# Antibody Fv mutations against an AlpA family phage regulatory protein from Comamonadaceae

Target: MAIVIVKKTAAPTQAVTPSQSKRTTGHAKPLPIDTSALLKPGRLKPGHLMTLFGISHSTLYARRATGLIPPPDLKEYGRPLWFTSTIAPFFGVKE

Starting Fv, numbered sequentially along each chain: VH: QVQLQESGPGLVAPSQSLSITCTVSGFSLSISAINWVRQPPGKGLEWLGMIYINGKTDYNSALKSRLSISKDNSKSQVFLKMNSLHTDDTARYYCARMIMRNLDYWGQGTTLTVSS VL: DIVLTQSPASLSASVGETVTITCRASGNIGYNLAWYQQKQGKSPQLLVYSASILADGVPSRFSGSGSGTQYSLKINSLQPEDFGSYYCQHGSTSSATFGGGTKLEIK

Here is the predicted structure of the unmutated complex.
């Protein structure tokens, strides 16, 4: 057995979990993004982090609570946002 | 499938320079950073440095004056250069892909022997 | 600059035993700690990242734990394929460092 990471941060829910439903449960959905978006200034929503890290909403929340994912840089209308500069170092971008 | 393969000179004399090429496939250098790591015979892993998606670099501070990392995205190649070689630079040299600050895929490595 | 100190440097164990390998950081690195396995003559492979998250395909008999400055890799019920060397690794925003390694040998 080779220990292989077969999942990328850009493949959040594709193969293993989401049965896509138009009905939302009130959680943010994954939003399309890849690491090239981290090359310039911008703001990231929870759905972008879900896609980049390859995780569900509940996992995102849990990792935020433990500090595995950095705290949001700001909130707008109660919604957490991260600067691309905060997330970029996780994905091989140097500011 | 993701692959990385190192190629280098094998044997080099002291005081000369090393050039090792990492050729990648199954992913793009425009979206993934590459790290270089070496391992002397019978010893542990030593991080050498990395090249970021945007071409910027960071190096092991102890070796920084002798190291240079560059890449050519269109050729899917990353280059490690090291000057002023010593016999202590004898090691297996690896390139590895970085994701979330971790090295998820490694090449099989290429051996460099520095001998007079 | 963070220094990682692994212990023990070497360890002998039998198939079926449980072993624990430790990694101590010279400063607080939170959860930013990975573990790699290297079998004799092979390249390293990622086992654990973020201190406790198993990489895809890693058997559940492996577990990582710890935060701050103290970290452990536990291998339950050793299998023949688990013998080799283990390295902890910390990656900062501008550097990375490896622990000195732990060689796990069959008794």
């Amino acid at each position: 057995m080779a220990i292989v990471i077969v999942k990328k941060t850009a493949a959040p829910t594709q193969a293993v979990t989401p049965s896509q439903s138009k009905r939302t449960t009130g959680h943010a959905k994954p939003l399309p993004i890849d690491t090239s978006a981290l090359l310039k200034p911008g703001r990231l929503k929870p759905g972008h982090l879900m896609t980049l890290f390859g995780i569900s909403h509940s996992t995102l929340y849990a990792r935020r609570a433990t500090g595995l994912i950095p705290p949001p840089d700001l909130k707008e209308y109660g919604r957490p946002l991260w600067f691309t500069s905060t997330i970029a170092p996780f994905f091989g971008v140097k500011e | 499938q993701v692959q990385l393969q190192e190629s280098g000179p094998g044997l080099v004399a002291p005081s000369q320079s090393l050039s090792i090429t990492c050729t990648v496939s199954g992913f793009s250098l425009s979206i993934s950073a590459i790290n270089w790591v070496r391992q002397p015979p019978g010893k542990g892993l030593e991080w050498l440095g990395m090249i970021y998606i945007n071409g910027k670099t960071d190096y092991n501070s102890a070796l920084k004056s002798r190291l240079s990392i560059s890449k050519d995205n269109s050729k899917s190649q990353v280059f490690l250069k090291m000057n002023s070689l010593h016999t202590d630079d004898t090691a297996r040299y690896y390139c590895a892909r970085m994701i979330m600050r971790n090295l998820d895929y490694w090449g099989q490595g290429t051996t460099l022997t520095v001998s007079s | 600059d963070i220094v990682l100190t692994q212990s023990p440097a070497s360890l002998s164990a039998s198939v079926g035993e449980t072993v624990t390998i430790t990694c101590r950081a010279s400063g607080n690195i939170g959860y930013n700690l990975a573990w790699y396995q290297q079998k004799q003559g092979k390249s390293p492979q990622l086992l654990v990242y973020s201190a406790s998250i198993l990489a895809d395909g890693v058997p559940s008999r492996f577990s990582g734990s710890g935060s701050g400055t103290q970290y452990s890799l536990k291998i339950n019920s050793l299998q023949p394929e688990d013998f080799g060397s283990y390295y902890c690794q910390h990656g900062s925003t501008s550097s990375a460092t490896f622990g000195g390694g732990t060689k796990l040998e069959i008794k």

All structures and outcomes here are computational predictions, and none has been tested experimentally.

## Trial 1: VH D58W

Relative to the starting sequence, VH D58W was predicted to strongly disfavor complex formation. Asp58 in CDR-H2 had packed against target Lys94 and formed a salt bridge with it. The variant had no reliable pose, plausibly because a bulky, neutral indole cannot replace that charge pairing.

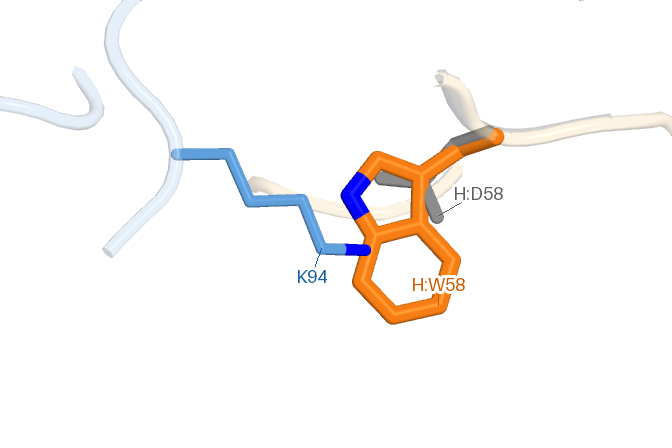
VH D58W overlaid on the parent pose near target Lys94, with the old side chain gray, the new one orange and target residues blue. In every panel, a dashed line is a polar contact in that particular model; the text counts only contacts that most of the models share.

## Trial 2: VH N54V

VH N54V was a probable impairment. Asn54 in CDR-H2 had hydrogen-bonded to the backbone of target Lys94, and the variant could not be placed confidently. Whether valine's branched shape or the missing bond mattered more was unclear.

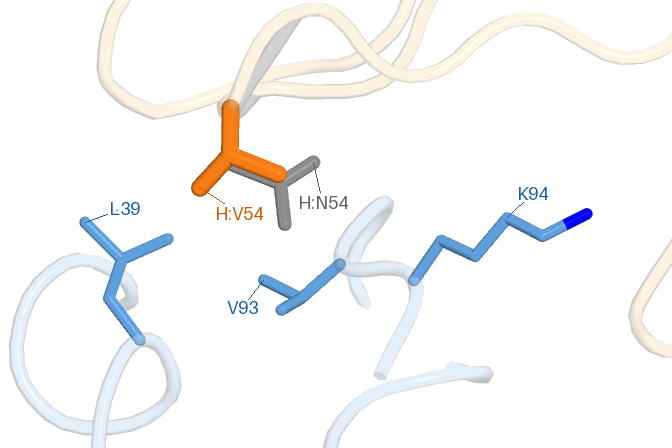
VH N54V overlaid on the parent pose beside target Leu39, Val93 and Lys94.

## Trial 3: VH A33S

With VH A33S, predicted affinity fell. Ala33 in CDR-H1 had rested against target Gly92, and serine left the pose uncertain. Glycine lets a partner approach the backbone closely, so there may have been little room for even a hydroxyl.

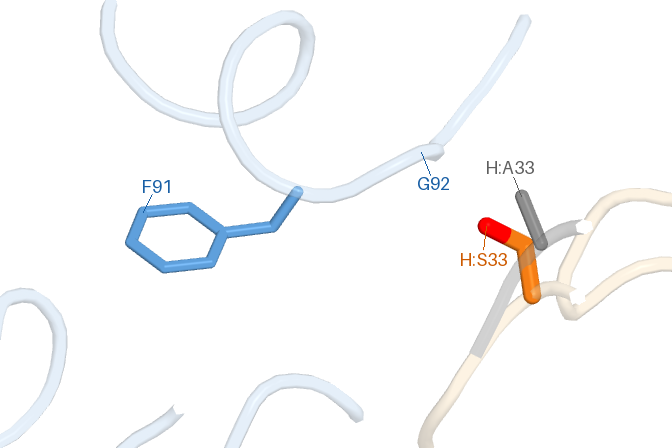
VH A33S beside target Phe91 and Gly92.

## Trial 4: VH A33H/Y52D/R101G

The VH A33H/Y52D/R101G variant was predicted to bind far more weakly than the parent sequence. Ala33 had touched target Gly92, Tyr52 had covered Gly92 through Lys94, and Arg101 had packed on target Phe90 with a backbone hydrogen bond. No dependable pose remained. Crowding, lost aromatic surface and a floppier CDR-H3 could each have contributed.

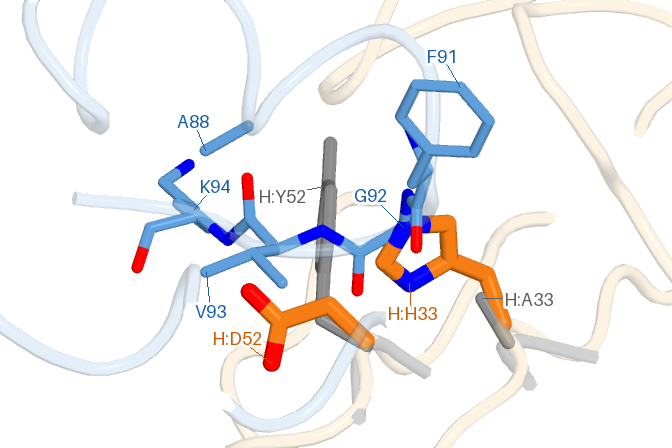
VH Y52D and A33H overlaid on the parent pose near target Phe91 through Lys94.

## Trial 5: VH M98F

In the model, VH M98F seemed to favor complex formation. Met98 in CDR-H3 had only grazed target Pro89, Phe91 and Gly92, whereas phenylalanine packed against the latter two. A rigid ring probably filled this nonpolar spot better. The pose shifted, bringing VL Ile53 onto target Arg63, and the variant became the parent sequence.

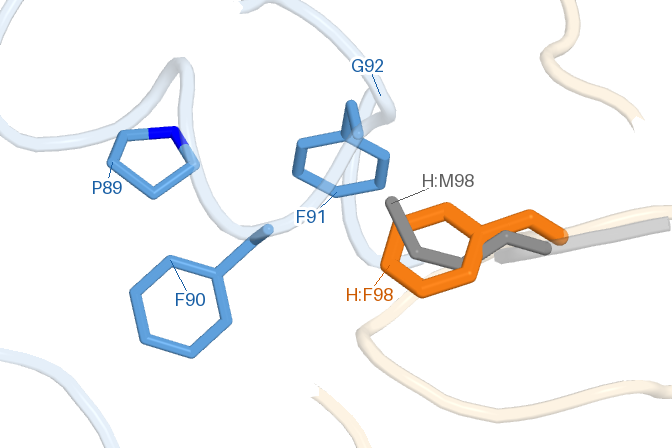
VH M98F beside target Pro89 through Gly92.

## Trial 6: VL T93K

VL T93K was a probable wash and was not kept. The pose moved, but neither threonine nor lysine at this CDR-L3 position held a steady target contact.

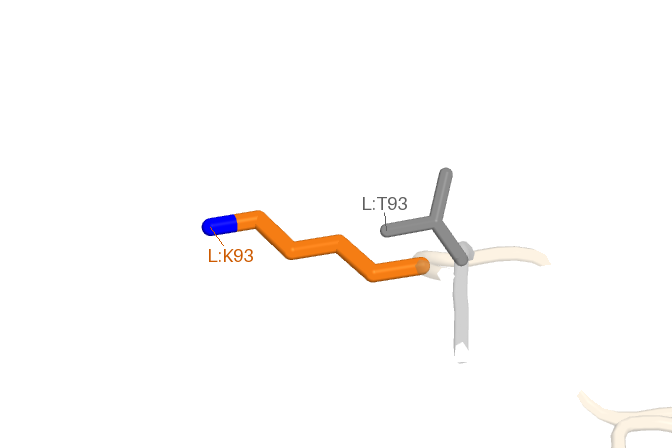
VL T93K with the parent overlaid on the new pose and no target residue near enough to draw.

## Trial 7: VH N102S

Predicted affinity rose with VH N102S, which was carried forward. Neither residue steadily touched the target. As the pose shifted, VH Arg101 gained packing on target Pro89, while VH Asp58 lost its packing on target Lys94 but kept the salt bridge. Serine may have acted indirectly through the shape of CDR-H3.

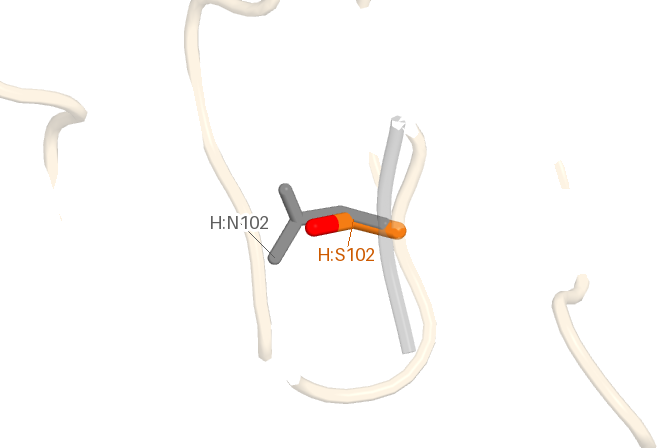
VH N102S, with no target residue near enough to draw.

## Trial 8: VL Y31F/Y49R

The VL Y31F/Y49R variant was predicted to bind more strongly and became the parent sequence. In a shifted pose, Phe31 in CDR-L1 kept tyrosine's packing on target Gly67 and Leu68 but lacked its hydrogen bond to the Thr66 backbone. Framework Tyr49 had brushed target Arg63, and arginine made no steady contact. These changes did not explain the gain.

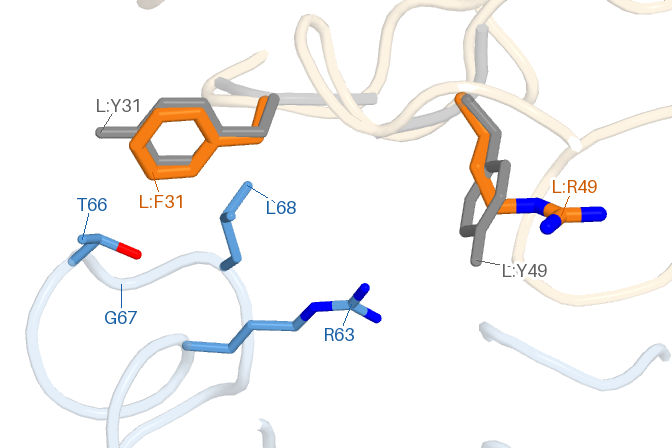
VL Y31F/Y49R near target Arg63, Thr66, Gly67 and Leu68.

## Trial 9: VL T93K

On the updated parent sequence, VL T93K seemed to leave predicted complex formation unaffected and was set aside. Lysine grazed target Pro89 where threonine had no steady contact, and VH Thr57 gained a backbone hydrogen bond to target Lys94, neither with evident benefit.

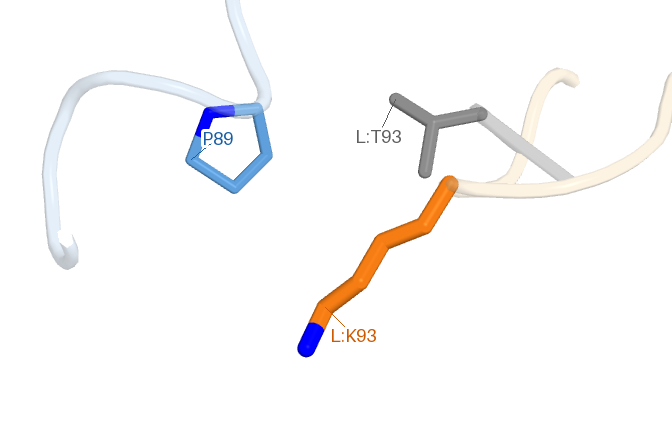
VL T93K near target Pro89, with the parent overlaid on the new pose.

## Trial 10: VH Y52I/D58E and VL F31L

VH Y52I/D58E with VL F31L was a probable severe impairment, with no trustworthy pose. Tyr52 had lain along target Gly92 through Lys94, Asp58 had paired with Lys94, and Phe31 had packed on target Gly67 and Leu68. Glutamate kept the charge with a longer reach, but two flat rings vanished too, so no single cause could be assigned.

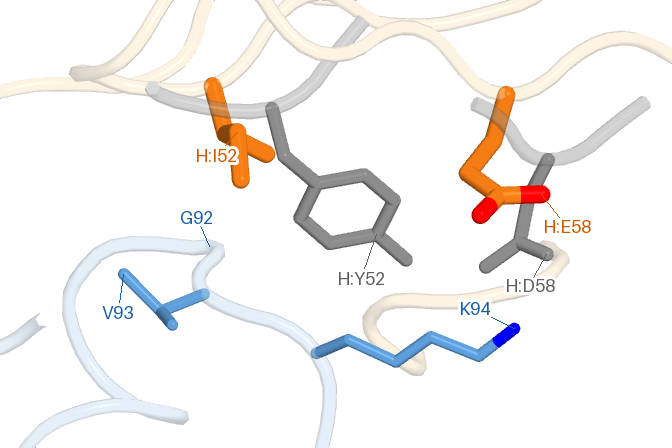
VH Y52I/D58E beside target Gly92, Val93 and Lys94.

## Trial 11: VH M100L

With VH M100L, predicted affinity held steady, and the parent sequence stayed. Despite a pose shift, leucine reproduced methionine's packing on target Phe53 and Phe91 and its backbone hydrogen bond with Phe90. Either medium-sized hydrophobic side chain apparently suited this aromatic patch.

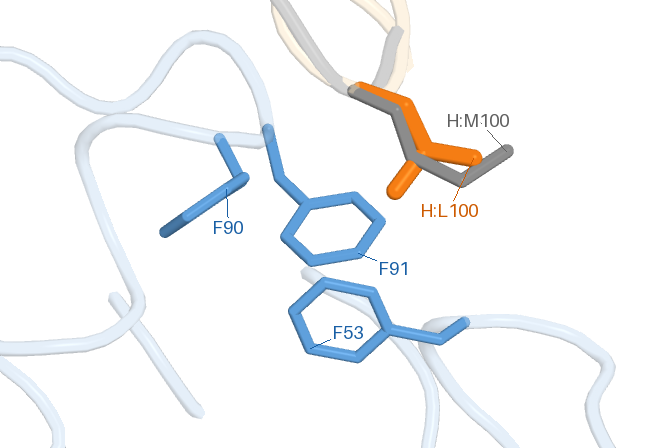
VH M100L beside target Phe53, Phe90 and Phe91.

## Trial 12: VH D58W/F98M

The VH D58W/F98M variant was predicted to bind far more weakly. It gave up the salt bridge to target Lys94 and the ring against target Phe91 and Gly92, and no convincing pose emerged. Both tryptophan at 58 and methionine at 98 had already fared worse in single comparisons.

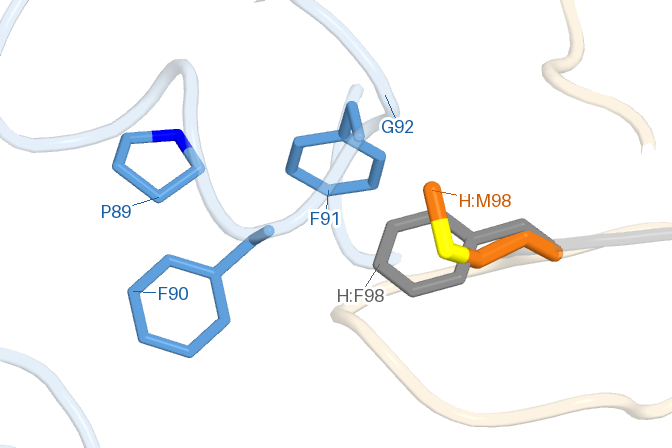
VH F98M overlaid on the parent pose near target Pro89 through Gly92.

## Trial 13: VH N54P/R101Y and VL F31Y

VH N54P/R101Y with VL F31Y seemed to leave predicted complex formation unchanged and was not adopted. Asn54 had by now only packed on target Leu39, and proline added Val93. Tyr101 kept arginine's packing on target Pro89 and Phe90 but lost the backbone bond. VL Tyr31 touched target Leu68 but no longer Gly67.

In the shifted pose, VL Thr93 gained a backbone bond to target Lys94, while VH Tyr52 left target Val93 and VL Ile53 left target Leu68. Gains and losses may have cancelled.

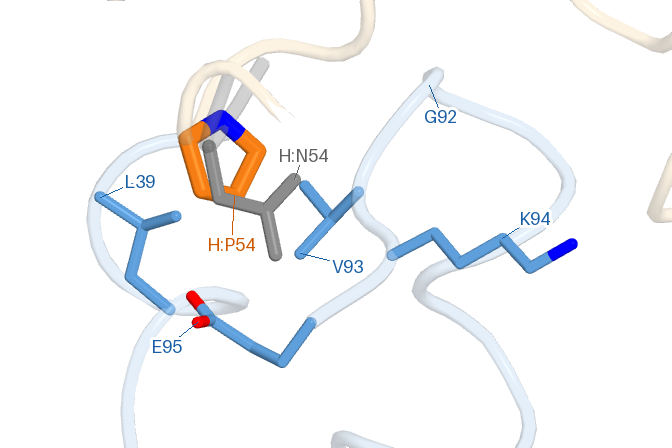
VH N54P near target Leu39 and Gly92 through Glu95, with the parent overlaid on the new pose.

## Trial 14: VH A33E/Y52I and VL S50E

VH A33E/Y52I with VL S50E was a probable major impairment, leaving the pose unresolved. Glutamates replaced Ala33, which had sat against target Gly92, and Ser50, which had skimmed target Leu68. The Tyr52 ring along target Gly92 through Lys94 was also removed. Charges at nonpolar contacts and lost packing were both plausible, inseparable causes.

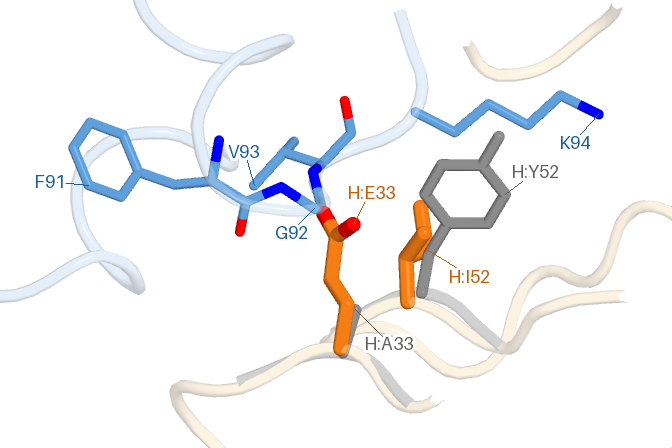
VH Y52I and A33E overlaid on the parent pose near target Phe91 through Lys94.

## Trial 15: VH I31L and VL S52V/T93K

With VH I31L and VL S52V/T93K, predicted affinity rose, and all three were kept. Leu31 retained the backbone hydrogen bond to target Thr35 and added packing on Asp34 and Ser36. Val52 in CDR-L2 packed on target Leu68, which serine had hardly reached. Lys93 made no steady contact, and the VH Thr57 bond to target Lys94 reappeared as the pose shifted. Since T93K alone had been neutral, the added packing was the likelier explanation.

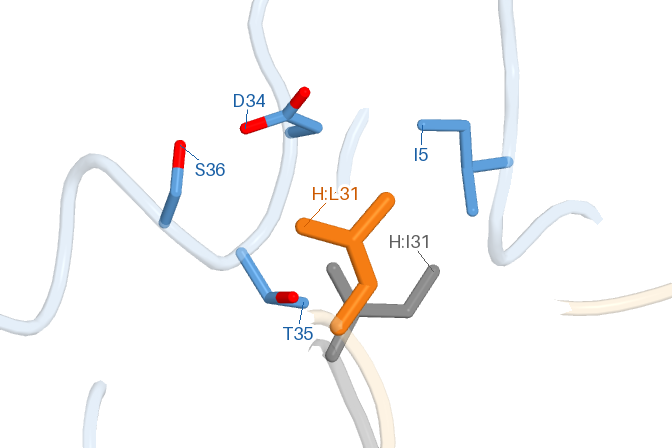
VH I31L beside target Ile5, Asp34, Thr35 and Ser36.

## Trial 16: VH I99H/M100L and VL G91K

The VH I99H/M100L and VL G91K variant was predicted to bind more strongly and was retained. His99 packed on target Phe91 as isoleucine had, Leu100 preserved methionine's contacts, and VL position 91 still had no steady contact. The pose shifted and the VH Thr57 bond disappeared. M100L alone had been neutral earlier, and the contacts did not account for the improvement.

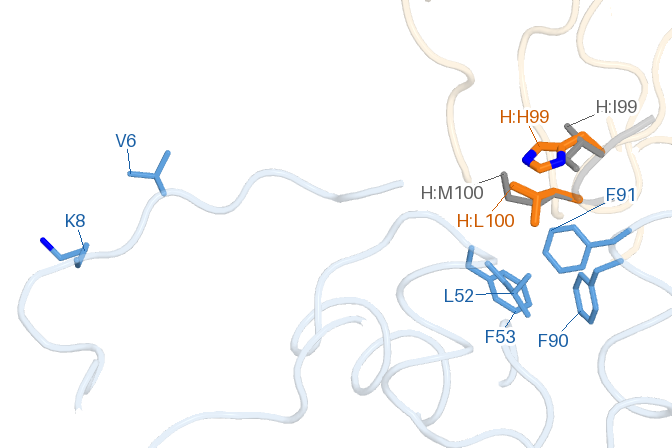
VH M100L and I99H near target Leu52, Phe53, Phe90 and Phe91.

## The resulting design

The best design carried VH I31L/M98F/I99H/M100L/N102S and VL Y31F/Y49R/S52V/G91K/T93K. It was predicted to bind far better than the start, with a confidently modelled interface.

Final sequence: VH: QVQLQESGPGLVAPSQSLSITCTVSGFSLSLSAINWVRQPPGKGLEWLGMIYINGKTDYNSALKSRLSISKDNSKSQVFLKMNSLHTDDTARYYCARFHLRSLDYWGQGTTLTVSS VL: DIVLTQSPASLSASVGETVTITCRASGNIGFNLAWYQQKQGKSPQLLVRSAVILADGVPSRFSGSGSGTQYSLKINSLQPEDFGSYYCQHKSKSSATFGGGTKLEIK

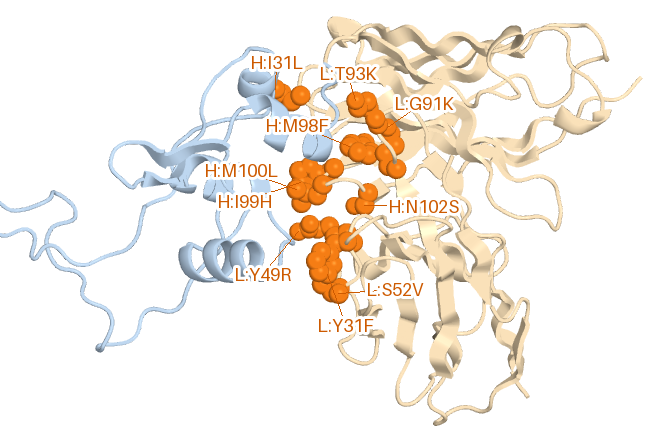
The final complex, with the target pale blue, the binder pale orange and mutated side chains as orange spheres.

## What this target wants from a binder

The predictions favored gripping the target's C-terminal stretch. Its helical Pro89 through Phe91, with nearby Phe53, suited an aromatic ring at VH 98, methionine or leucine at VH 100, and backbone hydrogen bonds from VH 100 and 101. The following loop suited a small VH Ala33, a flat VH Tyr52, backbone pairing from VH Ile53, and an acidic VH Asp58 opposite target Lys94. VH Asn54 and Lys56 bonded to that loop's backbone.

At the edges, the favored designs put VH Leu31 against target Asp34 through Ser36 and surrounded target Leu68 with nonpolar VL Phe31, Val52 and Ile53.

The predictions argued against larger or polar residues at VH 33, valine at VH 54 and tryptophan at VH 58. Replacing VH Tyr52 also looked risky, though it was only tried in combinations. VL Arg49 ended up near the like-charged target Arg63 and was never tested alone, so it should not be copied as an established benefit.